Recognition of a MarR family regulator by an antibody Fv

A lone tryptophan sits on a strand of the target, a DNA-binding MarR family transcriptional regulator from Actinomycetes. Basic side chains lie near it, and the site continues across an acidic loop onto helices bearing small and aliphatic residues. The binder is an antibody Fv with a heavy chain (HC) and a light chain (LC). All structures and binding effects described here are inferred by computation, and none has been measured.

Target sequence: MYAMSSEGSFNELVHEPIRLRICGLLRAVDELDFAVLRDTLGISDAALSKHLKVLATAGFVTSKKIASEARADARRLTWLRLTDVGRGVFDDHIRALRKIAAGTDAFA

Starting Fv: VH: EVTLKESGPALVKPTQTLTLTCTFSGFSLASMNMQPGWIRQPPGKALEWLANIIFLDIKYYNPSLKNRLTISKDTSKNQVVLTMTNMDPVDTATYYCARVFRFAFDVWGQGTMVTVSS VL: DIQMTQSPSSLSASVGDRVTITCLASEDIDNRLAWYQQKPGKAPKLLIYAASTLQSGVPSRFSGSGSGTDYTLTISSLQPEDFATYYCQQGEGQRYTFGGGTKVEIK

Backbone model:
Amino acid sequence: MYAMSSEGSFNELVHEPIRLRICGLLRAVDELDFAVLRDTLGISDAALSKHLKVLATAGFVTSKKIASEARADARRLTWLRLTDVGRGVFDDHIRALRKIAAGTDAFA
Amino acid sequence: EVTLKESGPALVKPTQTLTLTCTFSGFSLASMNMQPGWIRQPPGKALEWLANIIFLDIKYYNPSLKNRLTISKDTSKNQVVLTMTNMDPVDTATYYCARVFRFAFDVWGQGTMVTVSS
Amino acid sequence: DIQMTQSPSSLSASVGDRVTITCLASEDIDNRLAWYQQKPGKAPKLLIYAASTLQSGVPSRFSGSGSGTDYTLTISSLQPEDFATYYCQQGEGQRYTFGGGTKVEIK
């Protein structure tokens, strides 16, 4: 038994263009702070917060406030991460997409 | 197989700027998940993280040293460069480059000893 | 900054002994904890990441445990080749802090 879903499993929530990019970035580097993620995606705070809330409600991402650098106002940064479930769902989604893109899965 | 090799001067005088280069083999620094970094170890002392760089040239520095450090990468040469300004004898250490994986460093260079003295 | 307090700073043990090394983080690091072995003149070698996951090629006598702020490296049956210094390391927030090290000496 290798993985939960050896065939891959398409996920509509993750397939939304912004949420797909969020998951891809967090899969690549394990965690990013909110400002870095926002600036990389080129979207507003409100837009990012909305998408992160959708992913968090689904149990795919978590956040944690961690002090970073000596800030004058002692404000903590919010760091985003995939959960173990989120990593699995994302990997399954990518596996399904790769089969579609390669033409080896006539799923549609 | 990924290997890393540090290069740079063995001796630096106080106040000079140290420049170290890490050359990667068997892996491309253009990869999105490649996260090179630098760690140093003074003789007989513990390891101290210095800096790392991730995709899109996002850089993280040890806060106690950030004003002295610059990290950059040259994907065309598969190299990562660290500069450290205003060297002092307390900066005498072995300098390692390494790769970040899952909040840890899974591949290390052999290290290069840098002595700071007159 | 997250401080890592590693203990003991040194220990002596015999071949076959069970050895335990501990690390205490100044705040919850959510299992972002690694253990390294370093022999004189050599680079550190990753033993364990994510608190308890054994790196490929590392003997099964090494194990990691703990959560939150308290973490432990165990060597179940010490071998002559395990003479080395061991370091823990946390990696929260794209910042990395190492423990002070534990020198393990074989009697």

Numbering runs sequentially along each chain and follows no antibody scheme. Binder residues are marked HC or LC, and unmarked residues belong to the target. In the starting model, HC Tyr60 and LC Gln94 rest against the tryptophan, Trp79. The first two HC loops cover the helical surface around Val29, HC Phe103 lies over the acidic Asp30 and Glu31, and LC Glu92 pairs with Lys64 and Arg81. Each variant is made from, and compared with, the best design so far, called the incumbent.

HC Q35W, in CDR-H1, is predicted to destabilize the complex severely. The original glutamine lies against Val29, whereas the tryptophan variant cannot be placed with confidence. A rigid indole may be too bulky here, though there is no reliable structure to confirm it.

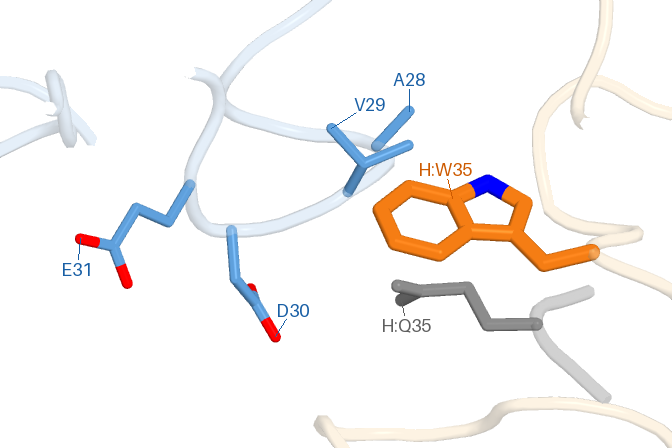
HC Q35W beside Ala28, Val29, Asp30 and Glu31, with the old side chain in gray, the new one in orange and target residues in blue. Dashes in these pictures mark polar contacts in a single prediction; the description keeps to bonds found in a majority of the models.

With HC F103Y, in CDR-H3, predicted binding is essentially unchanged. Tyrosine keeps the ring against Asp30 and Glu31 and adds hydrogen bonding to Asp30, while LC Asp30 gains a salt bridge to Lys64. The new polar contacts may only repay the cost of shedding water. The starting design remains the incumbent.

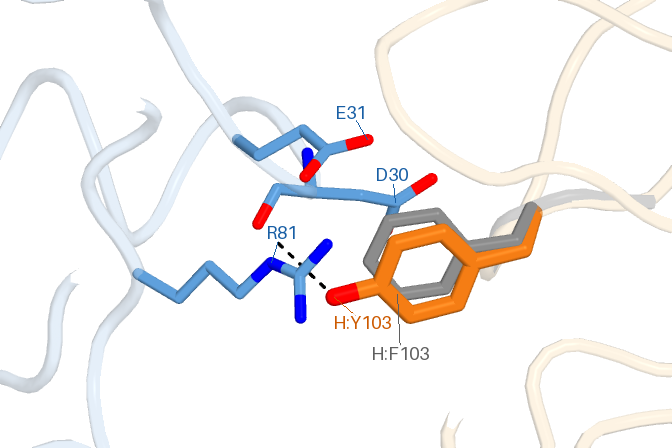
HC F103Y with target Asp30, Glu31 and Arg81.

HC Q35R improves predicted binding. Arginine preserves the contact that glutamine makes with Val29, donates a hydrogen bond to that residue's backbone and forms a salt bridge with Asp30. Its flexible stem and charged tip appear well matched to a place where a nonpolar helix end meets an acidic loop. This variant becomes the incumbent.

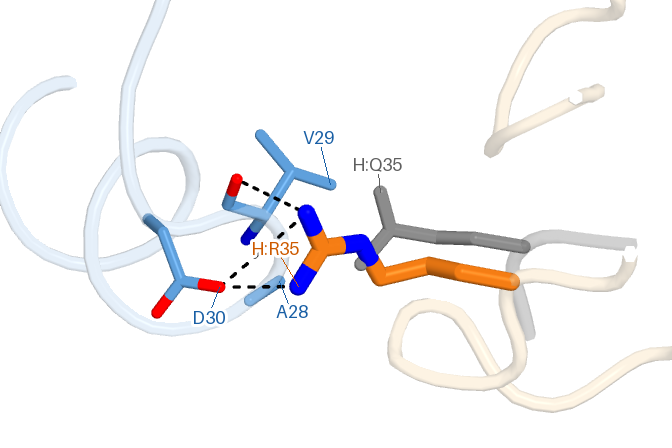
HC Q35R with Ala28, Val29 and Asp30.

For LC G93F, in CDR-L3, the predicted effect is positive. Glycine offers only a main-chain hydrogen bond to Glu31. Phenylalanine retains that bond and lays its ring against Lys64, Ile66 and Trp79, probably burying nonpolar surface that glycine leaves uncovered, including the hydrocarbon stem of the lysine. The substitution is carried forward alongside HC Arg35.

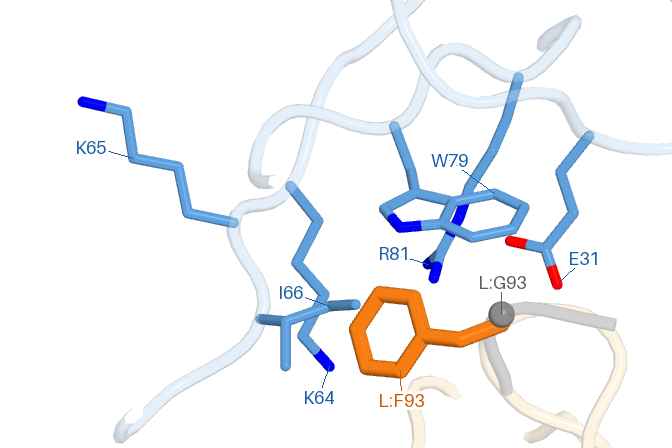
LC G93F with Glu31, Lys64, Lys65, Ile66, Trp79 and Arg81.

HC F103R leaves predicted binding about where it is. Like phenylalanine, arginine covers Asp30 and Glu31, and it adds a main-chain hydrogen bond to the former and a salt bridge to the latter. However, it also approaches the positive Arg81, and the incumbent's salt bridge from HC Arg102 to Asp30 is among the contacts lost. Gains and losses plausibly cancel, and the incumbent stands.

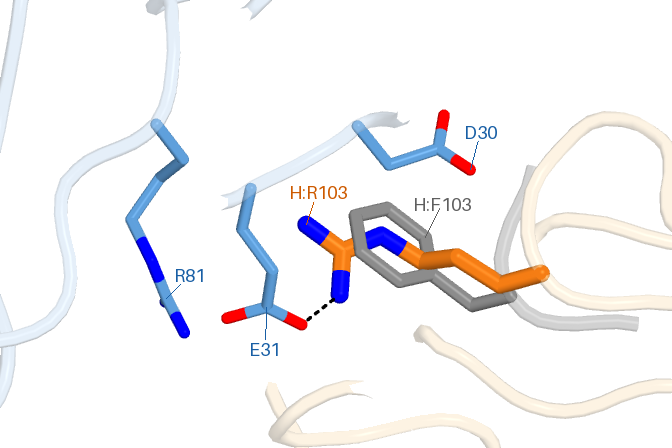
HC F103R with Asp30, Glu31 and Arg81.

The pair HC N33G/LC F93G reduces predicted binding. In CDR-H1, glycine only grazes Ala28, against which the asparagine rests. In CDR-L3, the bond to Glu31 survives but the ring's contacts with Lys64, Ile66 and Trp79 vanish. Given the earlier result at LC position 93, removal of the ring could account for the decline, leaving the share of the HC substitution unknown.

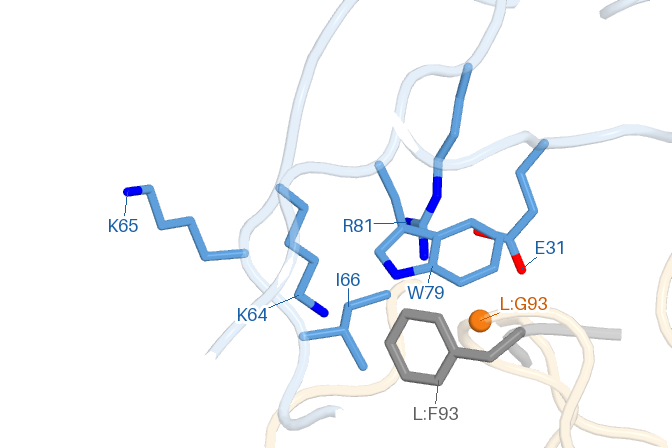
LC F93G with Glu31, Lys64, Lys65, Ile66, Trp79 and Arg81.

For HC R35Q/L56G, the predicted effect is neutral. Glutamine stays against Val29 and hydrogen bonds to the Ala28 backbone, but gives up the salt bridge to Asp30. In CDR-H2, glycine loses the leucine's contact with Thr40. These losses do not explain an even result, which could reflect one substitution offsetting the other. Neither is kept.

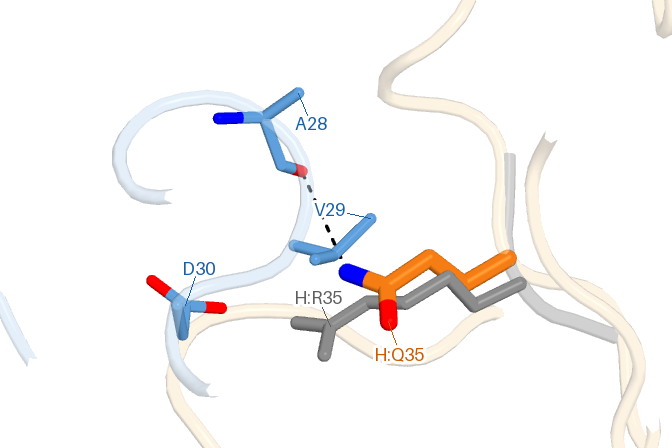
HC R35Q with Ala28, Val29 and Asp30.

HC R35Q alone is predicted to destabilize the complex. Glutamine again bonds to the Ala28 backbone, and Asp30 loses its salt bridges to both HC Arg35 and HC Arg102. This supports a role for positive charge at HC position 35, so arginine stays. Comparison with the preceding variant also suggests that removing HC Leu56 compensates, despite the leucine's contact with Thr40.

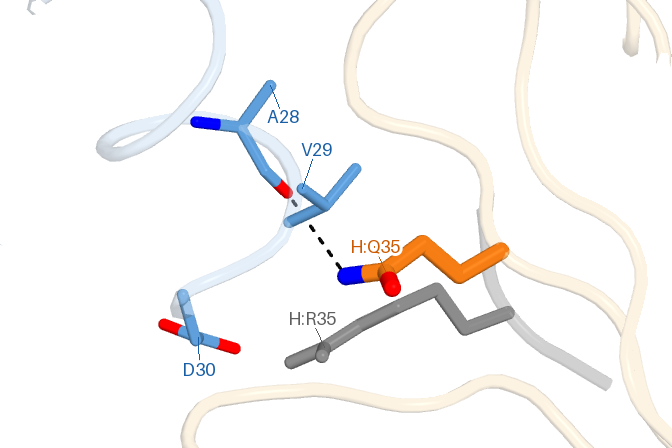
The HC R35Q substitution beside Ala28, Val29 and Asp30.

HC M34V/F103Q makes no appreciable difference to predicted binding. Neither methionine nor valine at the CDR-H1 position touches the target consistently. The CDR-H3 glutamine trades the ring's contact with Glu31 for a hydrogen bond to Asp30. Nearby, LC Arg32 gains a salt bridge to Glu31 as HC Arg102 loses its own to Asp30. The acidic loop seems to accept several comparable arrangements, and the incumbent is retained.

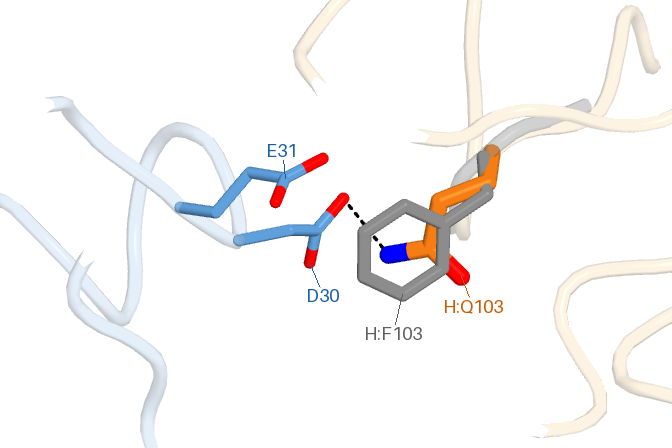
HC F103Q with Asp30 and Glu31.

Predicted binding is unchanged by HC I58V, in CDR-H2. Valine is one carbon smaller than isoleucine yet still reaches Val36, so the extra carbon probably contributes little on this helix. The substitution is not adopted.

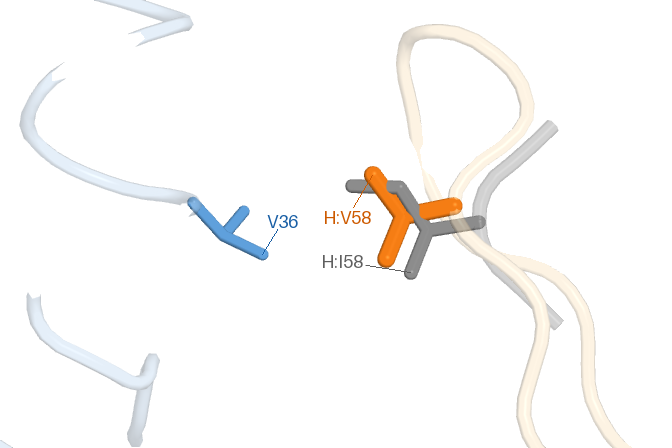
HC I58V with Val36.

LC Q94W/R95F, in CDR-L3, has a strongly negative predicted effect. The new tryptophan keeps the glutamine's hydrogen bonds to the backbone of Val29 and Glu31, but leans on Val29 in place of Trp79. Phenylalanine loses the arginine's faint contact with Ile66 and Trp79, and HC Tyr60 also leaves Trp79. New polar contacts elsewhere, including a salt bridge from HC Arg102 to Asp84, do not compensate. Uncovering Trp79 is a possible cause, but the two substitutions cannot be judged separately.

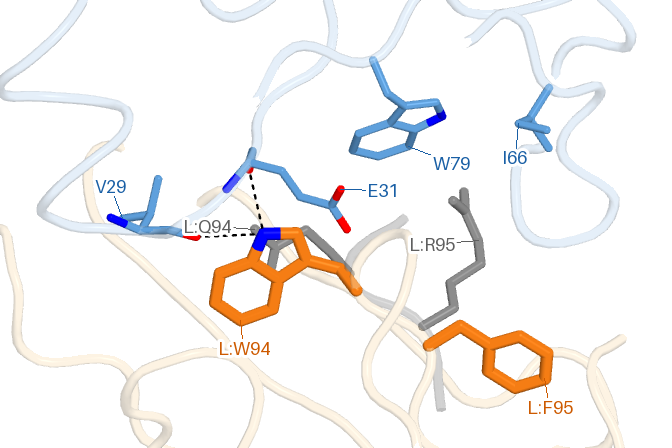
LC Q94W/R95F with Val29, Glu31, Ile66 and Trp79.

HC Y60N, in CDR-H2, is predicted neither to stabilize nor to destabilize the complex. The tyrosine's contact with Trp79 disappears, while the asparagine and LC Gln94 both form hydrogen bonds to Arg76. This ring thus seems replaceable, at least when polar contacts take over. The incumbent keeps its tyrosine.

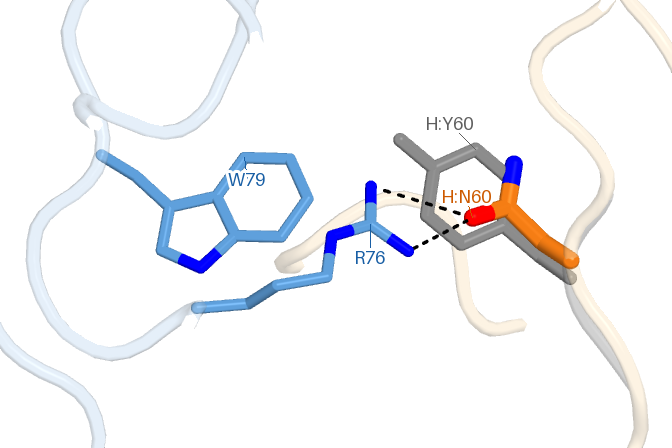
HC Y60N with Arg76 and Trp79.

With LC F93V/R95F, predicted binding is greatly reduced. Valine holds the main-chain bond to Glu31 and still meets Ile66 and Trp79, but falls short of Lys64. LC Phe95 again finds no lasting partner. Both variants containing LC R95F fare very poorly, which casts suspicion on exchanging that arginine for a nonpolar ring, although the smaller side chain at LC position 93 may contribute here.

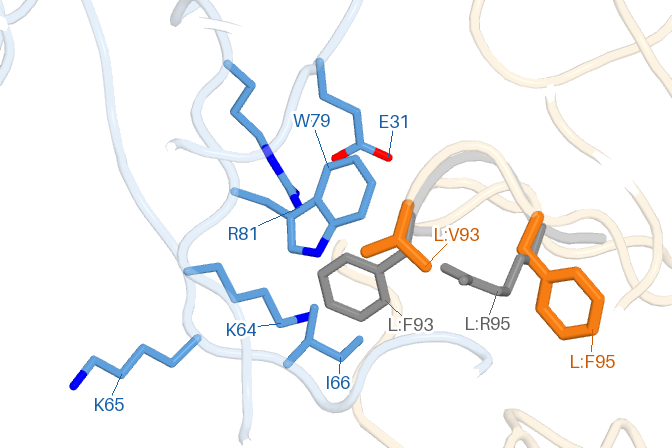
LC F93V/R95F with Glu31, Lys64, Lys65, Ile66, Trp79 and Arg81.

HC I54V/LC F93R is predicted to destabilize the complex sharply. In CDR-H2, isoleucine merely brushes Leu32 and valine merely brushes Val29. The LC arginine maintains contact with Glu31, Ile66 and Trp79, but puts a positive charge beside Lys64, where the incumbent has a neutral ring. Repulsion is a reasonable explanation, though the HC substitution and a lost contact between HC Asn33 and Ala28 may also matter.

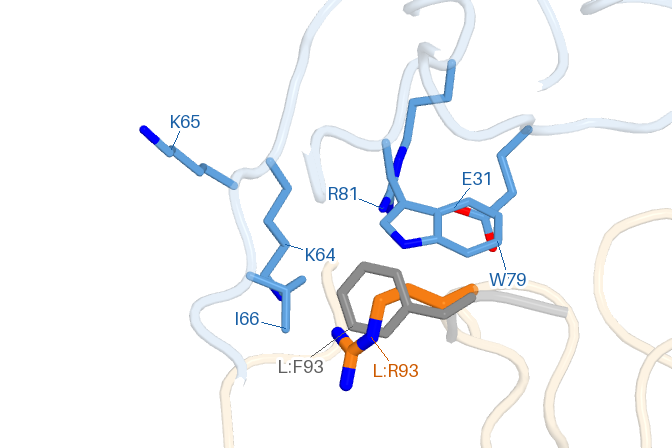
LC F93R with Glu31, Lys64, Lys65, Ile66, Trp79 and Arg81.

The predicted effect of LC Q94M is negligible. Methionine forfeits the glutamine's hydrogen bonds to Val29 and Glu31 and settles against Val29 and Trp79. Nonpolar contact apparently stands in for polar bonding when the side chain is flexible and of similar length. The incumbent is not displaced.

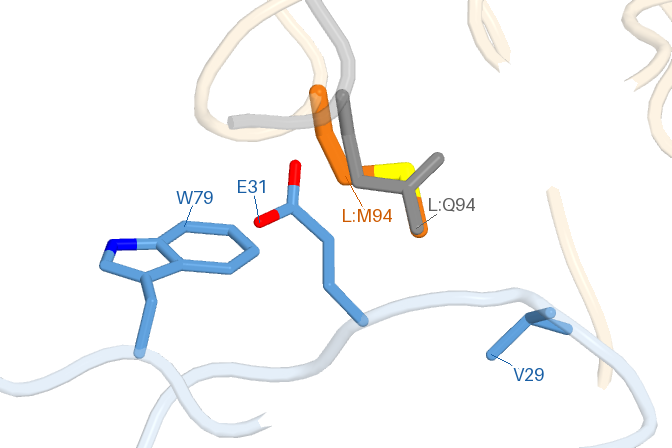
LC Q94M with Val29, Glu31 and Trp79.

HC L56N/F103R is predicted to stabilize the complex. Asparagine has only glancing contact with Thr40, where leucine sits closely. HC Arg103 behaves as before, bonding to Asp30 and pairing with Glu31 near Arg81, while HC Arg102 again loses its salt bridge to Asp30. Elsewhere, LC Arg95 gains a salt bridge to Glu69. Because HC F103R alone is neutral on the same incumbent, the gain appears to require HC L56N, by itself or together with the arginine. This agrees with the earlier hint that leucine is a liability there, although the local contacts do not show why. Both substitutions enter the incumbent.

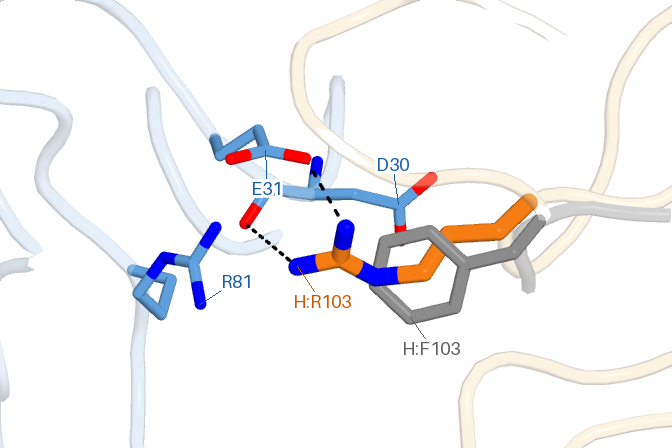
HC F103R beside Asp30, Glu31 and Arg81.

HC S31L, in CDR-H1, leaves predicted binding unaltered. Neither serine nor leucine makes sustained contact with the target, so the added nonpolar surface presumably has nothing to cover. Serine is retained.

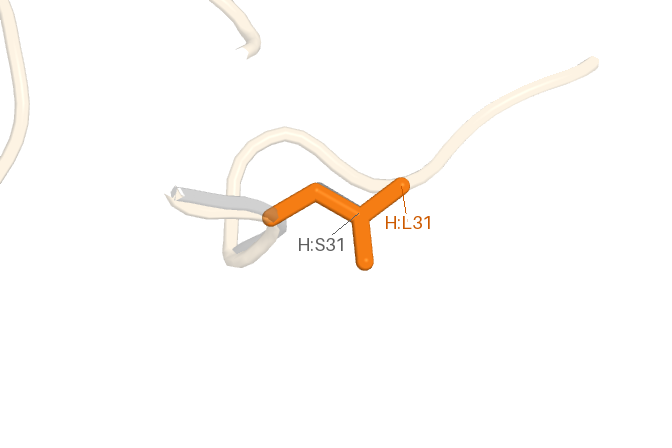
HC S31L, with no target residue near enough to be drawn.

The best design overall carries HC Q35R/L56N/F103R and LC G93F. Its predicted binding is greatly improved over that of the starting Fv, and its interface is modelled with confidence.

Final Fv: VH: EVTLKESGPALVKPTQTLTLTCTFSGFSLASMNMRPGWIRQPPGKALEWLANIIFNDIKYYNPSLKNRLTISKDTSKNQVVLTMTNMDPVDTATYYCARVFRRAFDVWGQGTMVTVSS VL: DIQMTQSPSSLSASVGDRVTITCLASEDIDNRLAWYQQKPGKAPKLLIYAASTLQSGVPSRFSGSGSGTDYTLTISSLQPEDFATYYCQQGEFQRYTFGGGTKVEIK

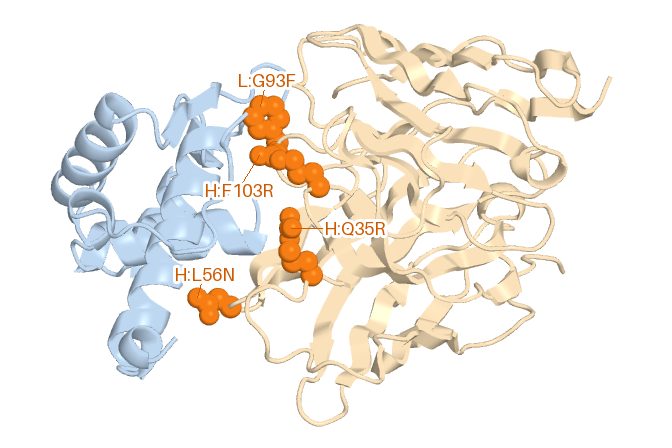
The whole final complex, with the target in pale blue, the binder in pale orange and the side chains that differ from the start as orange spheres.

Against this target, the predictions favor positive charge at the acidic loop and an uncharged ring on the neighboring strands. The clearest cases are arginine at HC position 35, spanning Val29 and Asp30, and phenylalanine at LC position 93, covering Lys64, Ile66 and Trp79. They also favor asparagine at HC position 56 combined with arginine at HC position 103, a site that otherwise accepts aromatic and polar residues about equally. In the final model, HC Phe55 covers the nonpolar patch around Leu25 and Val29, and LC Glu92 pairs with Lys64 and Arg81, though neither is tested by substitution. LC Arg95, opposite Glu69, appears worth keeping, while HC positions 31, 58 and 60 and LC position 94 tolerate the single substitutions tried. The predictions disfavor tryptophan at HC position 35 and a return to glutamine there on its own. On the less direct evidence of paired substitutions, they also argue against phenylalanine at LC position 95, tryptophan at LC position 94, and a small or positively charged side chain at LC position 93.